Light-chain and heavy-chain mutations at a lysine-centred site on a DNA-binding protein

One lysine gives this site its character: it projects from a helix of the target, a DNA-binding protein, next to a proline, and the antibody meets it with both aromatic and acidic side chains. The sequences are numbered sequentially along each chain.

Target: MSGNVWMFSDEIDDEDLEFMSHDYVTYNMACEYYRLGIKPVVCMAHEAGAVYKIRKKVLIRRSIFEAYLREQRKI

Starting antibody, heavy chain then light chain: VH: QVQLQQSGPEDVKPGASVKISCKASGYSITSSRYSWNWVKQSPGKGLEWLAHIIYGDPPSYNPSLKSRATLTVDKSSSTVYLELRSLTSEDSSVYYCARAGLFPSARDDVYWGQGTTVTVSS VL: DIVMTQTPSSLPVSLGDQASISCRSSQSLDYDDFGSYVEWYLQKPGQSPKLLIYKVSNRASGVPDRFSGSGSGTDFTLKISRVEAEDLGIYYCFQDSHKPSTFGAGTKLELK

In silico complex, binder last:
């Protein structure tokens, strides 16, 4: 089941909880969960200051990115 | 200057696998600012995005591939590979690799290989 | 998946004509502060595709200013103000606002 970033708390399912359990997510995880294209994810994550490079991995700090998405979308 | 050189044409039987390559020269494939893409072009069906990889991230696939594809990278040779398994005649197409910039810019940052023709015939 | 409906499928022109190609998406492609991630490609016979326009309206490097893109929401347009011989080929719109990224079916720009 795909998650929905815009759901109220009483509509959160197990897939939402699994995604929310990660402090950091990959670009692809963000694309899959938020149903966004790779270019907007990369652009927004970088503008939000949510991107971290750890060794050979590029990761998004989920909480920072979600806060940016809410501000961008006015939810 | 970036150049993408793809492997030569493939004639294969149904049910077989093929592994096509895309060698990048003039740029390192270890930059997280670019995606390395595979795009299929069938006669009369236009273009379909198949898969990409960004260095530091696992590959991502179009669900249309039904888990029949594997995208890999050989860092030492700057080569991206696409393996397609369980081939049918519907897989007969031209396959392009493309390097795309992840940030829009005024400069042309999408480079394409010359294409690899795969023909699946009995 | 987002369907990109491209019209017309074939566009016969004379050199010097204006040309207009439409692409309509099955859902809005807009992000409030970011706009839309729509690109236009030209594929000439026997060649790989080439990027013309990114982010709806920005010309890629080396693309002549007779090419212009516009649109928002679900409706996007590529215009060529004066068609030249090197402009002939198949034009594709492409969206990367939603996953998976998808192409339109193409518009063949050809001589009458």
């Amino acid at each position: 089941m795909s998650g929905n970033v815009w759901m109220f708390s009483d509509e959160i399912d197990d897939e939402d909880l699994e995604f929310m359990s990660h402090d950091y997510v990959t670009y692809n995880m963000a694309c899959e969960y938020y149903r966004l294209g790779i270019k907007p994810v990369v652009c927004m994550a970088h503008e939000a200051g949510a991107v971290y490079k750890i060794r050979k991995k590029v990761l998004i700090r989920r909480s920072i990115f979600e806060a940016y998405l809410r501000e961008q979308r006015k939810i | 200057q970036v150049q993408l050189q793809q492997s030569g044409p493939e004639d294969v039987k149904p049910g077989a696998s093929v592994k096509i390559s895309c060698k990048a020269s003039g740029y390192s494939i270890t930059s997280s600012r670019y995606s390395w893409n595979w795009v299929k072009q069938s006669p009369g069906k236009g273009l379909e995005w198949l898969a990409h990889i960004i260095y530091g991230d696992p590959p991502s696939y179009n669900p249309s591939l039904k888990s029949r594809a594997t995208l890999t990278v050989d860092k030492s040779s700057s080569t991206v590979y696409l393996e397609l398994r369980s081939l049918t005649s519907e897989d007969s197409s031209v396959y392009y690799c493309a390097r795309a910039g992840l940030f829009p810019s005024a400069r042309d940052d999408v480079y394409w290989g010359q294409g690899t023709t795969v023909t699946v015939s009995s | 998946d987002i369907v990109m409906t491209q019209t017309p499928s074939s566009l016969p022109v004379s050199l010097g004509d204006q040309a207009s190609i439409s692409c309509r998406s099955s859902q809005s492609l807009d992000y409030d502060d970011f706009g839309s991630y729509v690109e236009w490609y030209l594929q000439k016979p026997g060649q790989s595709p080439k990027l013309l326009i990114y982010k709806v309206s920005n010309r890629a490097s080396g693309v002549p200013d007779r090419f212009s893109g516009s649109g928002s929401g679900t409706d996007f347009t590529l215009k060529i103000s004066r068609v030249e011989a090197e402009d002939l080929g198949i034009y594709y719109c492409f969206q990367d606002s939603h996953k998976p990224s998808t192409f339109g079916a193409g518009t063949k720009l050809e001589l009458k």

The lysine is target K39, and the proline is P40. In the starting model, light-chain E39 forms a salt bridge with K39, light-chain Y37 packs on K39 and P40, and light-chain D96 hydrogen-bonds to the K39 backbone. Nearby, light-chain F34 packs on target C43, M44, E47 and Y68, while heavy-chain L102 and F103 cover I38, V42, C43 and H46. Heavy-chain H52, I54, D57, P58 and S60 line the stretch from T26 to N28, reaching I38. All structures and outcomes here are computed, the outcomes by comparing interface scores from predicted structures; nothing is measured. The starting antibody is the first reference.

1. The heavy-chain G56N/F103L/R107F and light-chain Y31F variant shows much improved predicted binding to the target, and becomes the reference. Heavy-chain N56 gains a hydrogen bond to the K56 backbone. L103 keeps V42 and H46 but gives up C43, whereas F107 packs on K39 and C43, where R107 had no steady contact. Light-chain F31 keeps L36 and P40 and adds M44 and K74. Replacing a positive charge near K39 with an aromatic ring probably helps, but the four mutations are not separated.

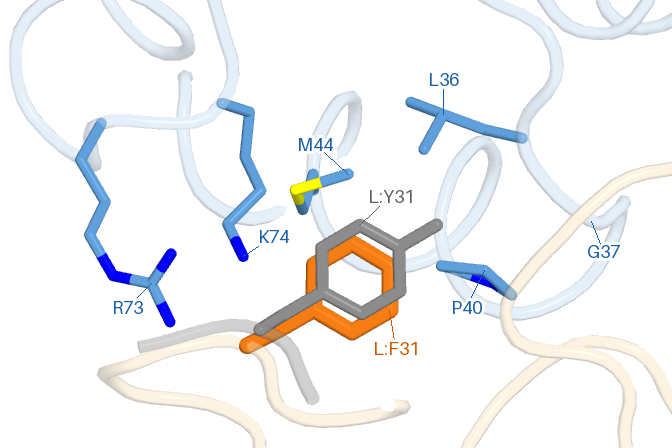
Light-chain Y31F, old side chain gray and new one orange, with target residues L36, G37, P40, M44, R73 and K74 in blue. Dashes in these pictures mark polar contacts in a single prediction; the description keeps to bonds found in a majority of the models.

2. Heavy-chain D57E with light-chain Y37N/K99Q yields a binder that, compared to the reference, is predicted to grip the target less firmly; the reference stays. E57 still reaches T26 and the Y27 and N28 backbones. N37 keeps K39 but loses P40. Q99 retains its backbone-to-backbone hydrogen bond with R35, but not the salt bridge with E32 or the packing on C31, E32 and R35. The smaller contact surface at light-chain 37 and 99 is a likely cost, though the shares are unknown.

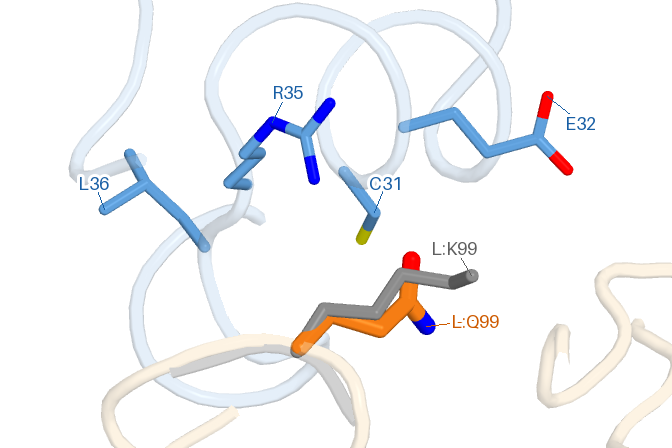
Light-chain K99Q beside target residues C31, E32, R35 and L36.

3. Due to heavy-chain S60R and light-chain D32R/S97H, the interaction is predicted to be badly undermined, and the reference is kept. R60 still packs on N28, and H97 keeps the backbone-to-backbone hydrogen bond with G37. The clearest change is at light-chain 32: D32 forms a salt bridge with target R73, while R32 has only slight contact with Q72 and K74. Placing a positive charge near R73 and K74 probably hurts, though S60R and S97H may contribute.

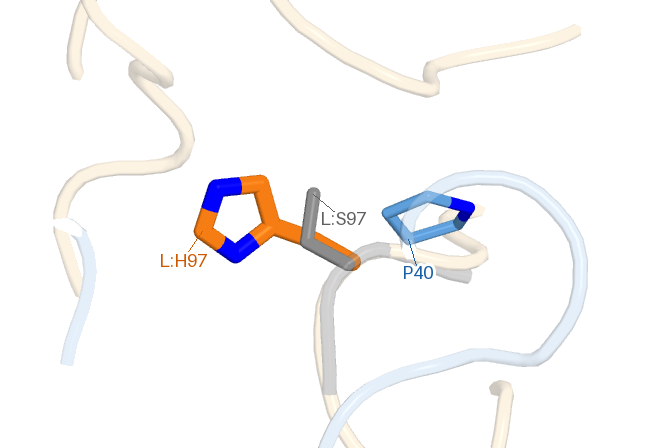
Light-chain S97H beside target residue P40.

4. In our computational screen, heavy-chain I54F/S60N/F107L is predicted to weaken binding greatly, so the reference does not change. F54 packs on Y27 and I38 as I54 did, and L107 still covers K39 and C43. N60 loses the packing on N28, and L103 loses V42. Y55 even gains contacts with K56, K57 and V58. These modest shifts do not explain so large a drop.

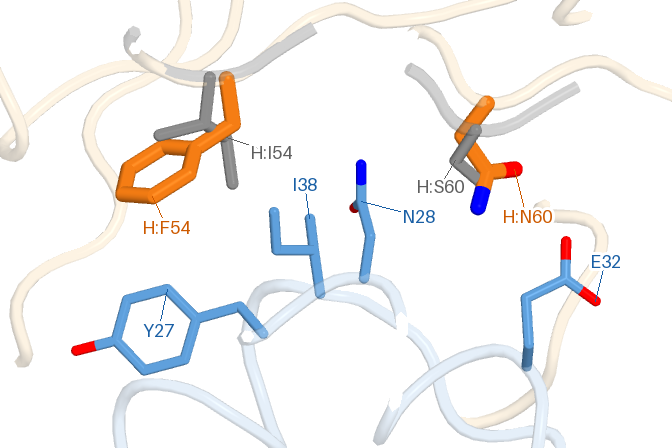
Heavy-chain I54F and S60N beside target residues Y27, N28, E32 and I38.

5. The heavy-chain N56D/S60Q and light-chain D33H/D96M variant shows much reduced predicted binding to the target, leaving the reference in place. In the reference, N56 hydrogen-bonds to the K56 backbone, S60 packs on N28, D33 hydrogen-bonds to Q72, and D96 packs on G37 and K39 while hydrogen-bonding to the K39 backbone. The variant's placement is too uncertain for its new contacts to be read. Losing the acidic D96 beside K39 is a plausible cost, but it is not isolated.

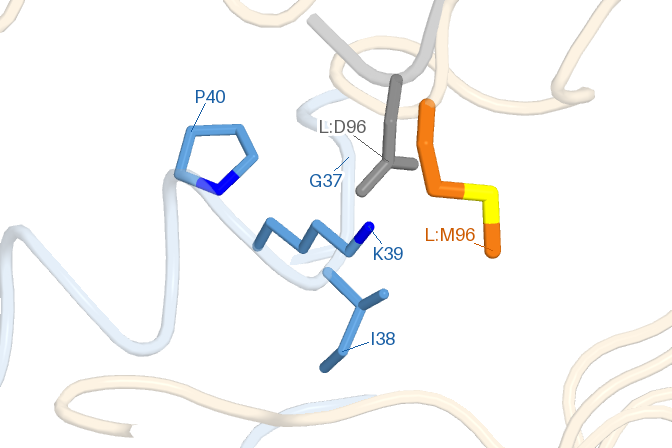
Light-chain D96M, the variant laid onto the earlier design's pose, beside target residues G37, I38, K39 and P40.

6. Light-chain S97D/H98Y yields a binder that, compared to the reference, is predicted to grip the target more firmly, and it is the new reference. D97 keeps the backbone-to-backbone hydrogen bond with G37. H98 only grazes R35, L36 and G37, whereas Y98 packs on L36. F34 loses its packing on C43 and M44, so the gain comes despite some lost contact. The larger aromatic surface on L36 probably helps, although S97D came with it.

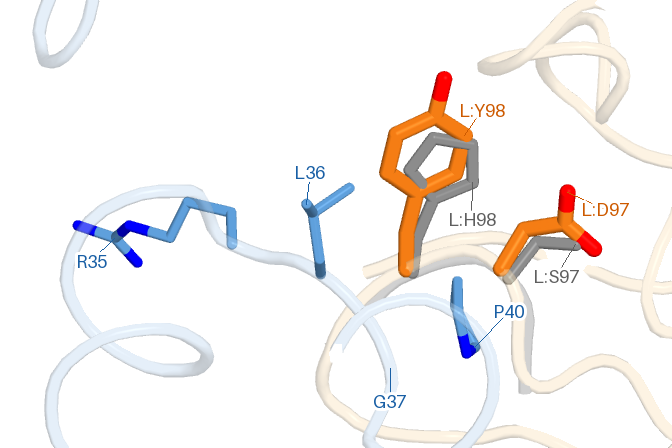
Light-chain S97D and H98Y beside target residues R35, L36, G37 and P40.

7. Due to heavy-chain S32G/S60R and light-chain Y98V, the interaction is predicted to be badly undermined; the reference stands. Before the change, S32 packs on V58, S60 lightly touches N28 and E32, and Y98 packs on L36. The variant has no dependable modelled placement, so its contacts cannot explain the result. Valine offers less surface to L36 than tyrosine, which may be part of the loss.

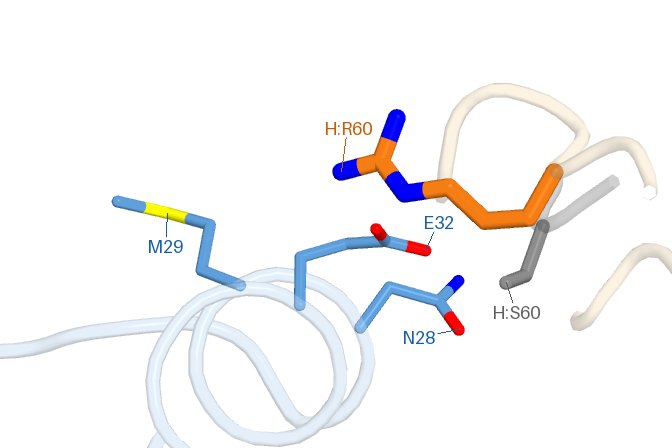
Heavy-chain S60R beside target residues N28, M29 and E32.

8. In our computational screen, heavy-chain D57N with light-chain Y37T is predicted to weaken binding, and the reference is retained. D57 hydrogen-bonds to the Y27 and N28 backbones and packs on Y27; N57 merely brushes this region. T37 still packs on K39 but no longer on P40, and D96 loses its packing on K39. F34 gains P40 and C43, evidently too little to compensate. As with Y37N, a small polar residue replaces an aromatic one, a likely cost that D57N may share.

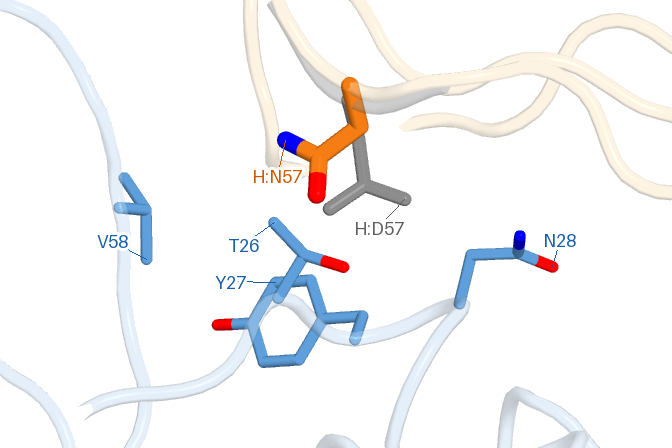
Heavy-chain D57N beside target residues T26, Y27, N28 and V58.

9. The heavy-chain S32E/S60W/L102D and light-chain D96N variant shows much reduced predicted binding to the target, so the reference carries on. In the reference, L102 packs on I38 and V42, and D96 packs on G37 and K39 while hydrogen-bonding to the I38 and K39 backbones. The variant's own contacts are too uncertain to describe. An acidic residue in place of L102, facing greasy I38 and V42, is a probable problem, but four mutations changed together.

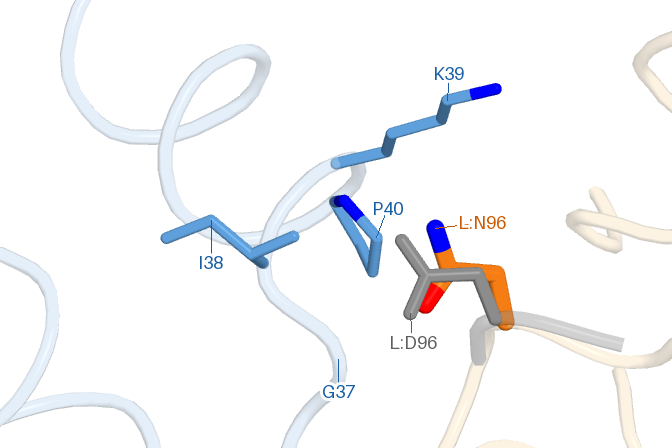
Light-chain D96N beside target residues G37, I38, K39 and P40.

10. Heavy-chain L103T with light-chain D33L yields a binder that, compared to the reference, is predicted to grip the target about as firmly; the reference is unchanged. T103 has only a slight contact with V42, where L103 packs on V42 and H46. L33 packs on Q72, which D33 only grazes, and F34 regains M44. The lost and gained packing may offset each other.

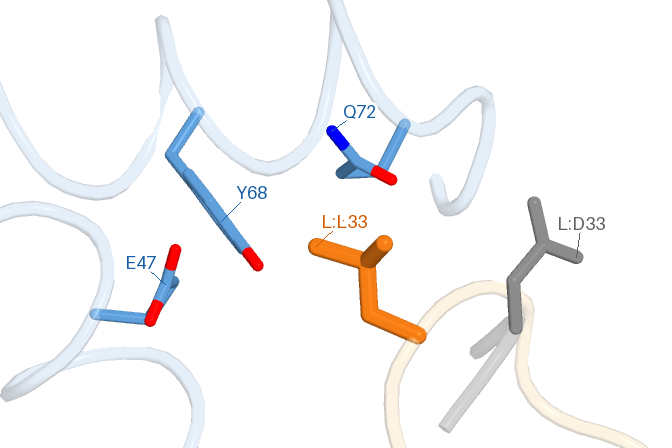
Light-chain D33L, the old binder laid onto the new pose, beside target residues E47, Y68 and Q72.

11. Due to heavy-chain P58R/S60K/G101K and light-chain Y37F, the interaction is predicted to be badly undermined, and the reference remains. R58 makes a backbone hydrogen bond to N28 but loses the packing on T26 and N28. K60 packs on N28, while K101 finds no steady contact. H52 and I54 both lose I38. F37 keeps K39 and P40 and adds C43. Three new positive charges near a lysine-bearing surface are a likely burden, and they obscure whatever Y37F does.

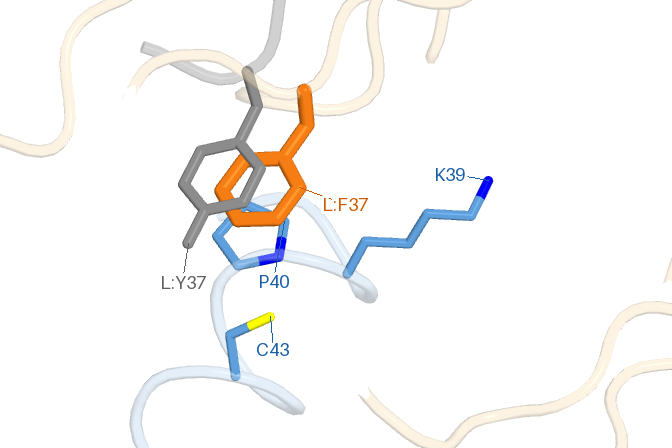
Light-chain Y37F beside target residues K39, P40 and C43.

12. In our computational screen, heavy-chain S60R with light-chain F31D is predicted to weaken binding greatly, and the reference is not replaced. R60 gains packing on N28 and C31. F31 packs on L36, M44 and L69, but D31 has only light contact with Q72 and R73. Trading a greasy ring for a charged side chain beside these nonpolar residues probably costs more than R60's contacts return, though S60R may also do harm.

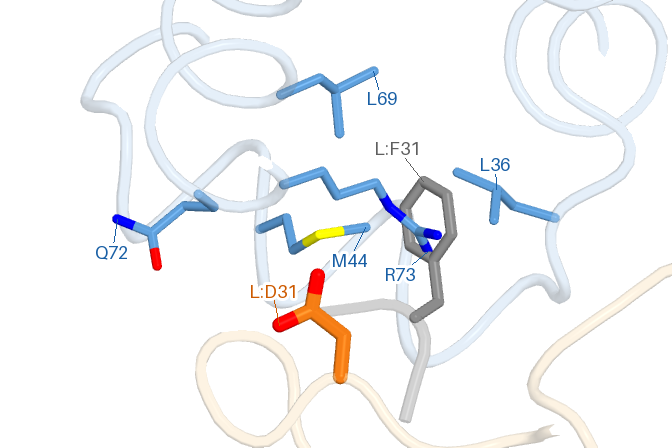
Light-chain F31D beside target residues L36, M44, L69, Q72 and R73.

13. The heavy-chain N56Q and light-chain D33T/E39D/Y98F variant shows nearly unchanged predicted binding to the target, and the reference holds. Q56 loses the hydrogen bond to the K56 backbone, while T33 gains one to Q72. D39 keeps the salt bridge with K39, and F98 still packs on L36. Preserving the charge at 39 and the aromatic ring at 98 may explain the small effect.

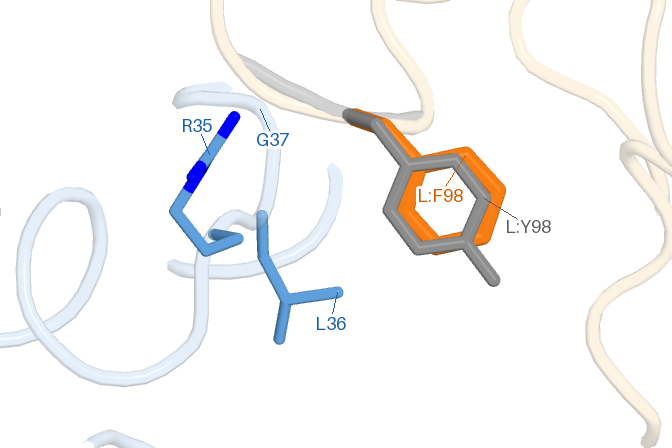
Light-chain Y98F beside target residues R35, L36 and G37.

14. Heavy-chain L102S/L103A with light-chain Y98F yields a binder that, compared to the reference, is predicted to grip the target less firmly, so the reference persists. S102 no longer packs on I38 and V42, and A103 no longer packs on V42 and H46. P104 moves into contact with V42 and H46, and F98 still covers L36. Loss of greasy surface from the two leucines is the likely cause.

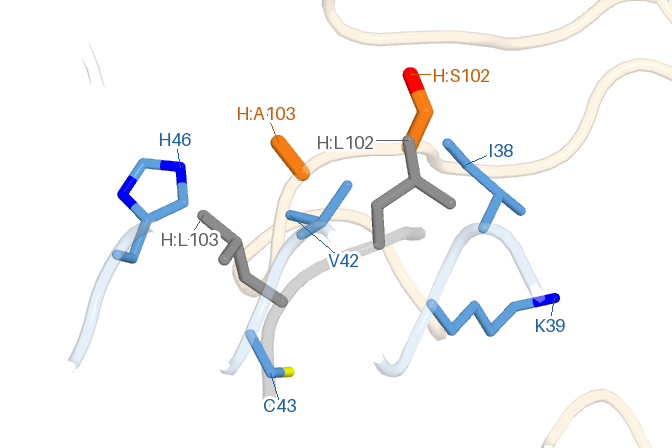
Heavy-chain L102S and L103A beside target residues I38, K39, V42, C43 and H46.

15. Due to light-chain Y37F/D97S/K99W, the interaction is predicted to be reinforced, and this design becomes the reference. F37 keeps K39 and P40 and adds C43. S97 restores the starting residue and keeps the backbone-to-backbone hydrogen bond with G37. W99 loses K99's salt bridge with E32, but packs on C31, E32, R35 and now L36. Heavy-chain D57 loses its hydrogen bonds to the Y27 and N28 backbones, so they do not seem decisive. The added aromatic contact probably helps, with credit unresolved among the three.

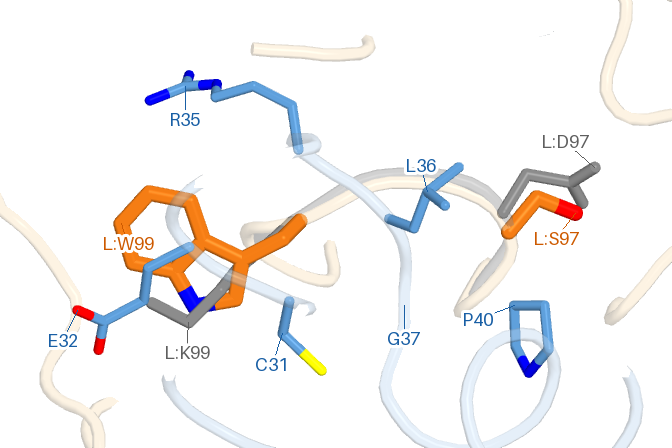
Light-chain K99W and D97S beside target residues C31, E32, R35, L36, G37 and P40.

The best design overall is this last one, predicted to bind far better than the starting antibody. It carries heavy-chain G56N/F103L/R107F and light-chain Y31F/Y37F/H98Y/K99W.

Final antibody, heavy chain then light chain: VH: QVQLQQSGPEDVKPGASVKISCKASGYSITSSRYSWNWVKQSPGKGLEWLAHIIYNDPPSYNPSLKSRATLTVDKSSSTVYLELRSLTSEDSSVYYCARAGLLPSAFDDVYWGQGTTVTVSS VL: DIVMTQTPSSLPVSLGDQASISCRSSQSLDFDDFGSFVEWYLQKPGQSPKLLIYKVSNRASGVPDRFSGSGSGTDFTLKISRVEAEDLGIYYCFQDSYWPSTFGAGTKLELK

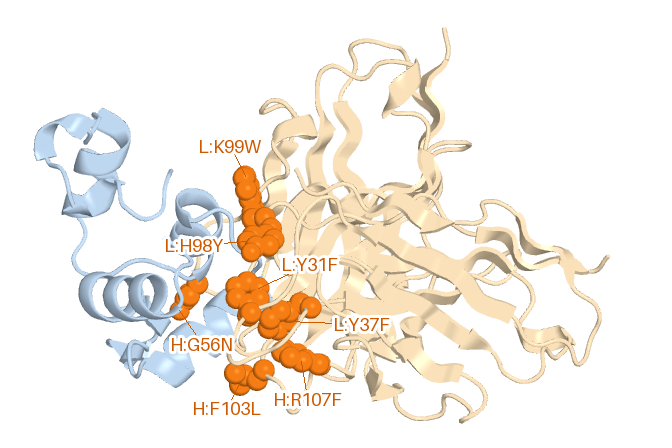
The whole final complex, target pale blue and binder pale orange, with side chains that differ from the start as orange spheres.

What this target wants from a binder, as far as the predictions go, is a broad greasy and aromatic surface with acidic groups placed beside its basic residues. On the light chain, they favor aromatic residues at 31, 37, 98 and 99, covering L36, P40, C43 and their neighbors. Polar replacements at 31, 37 and 99 appear only in weaker designs. Phenylalanine and tyrosine both seem usable at 98. An acid at light-chain 39 pairs with K39, and D32 pairs with R73. D96 also looks worth keeping, though both of its replacements came with changes at heavy-chain 60. Light-chain 33 seems more tolerant: leucine and threonine each appear in designs that hold level.

On the heavy chain, the predictions favor leucine at 102, facing I38 and V42. Position 103 is less clear, since threonine holds level in one combination while alanine joins a weaker one. F107 suits K39 and C43 in the final model. At 60, the small serine is the safest choice: every design with a larger residue there fares far worse, always alongside other mutations. D57 is also best left alone, although its hydrogen bonds come and go without deciding the outcome. Above all, avoid adding positive charge near the target's lysines and arginines, or placing acids against its greasy patches.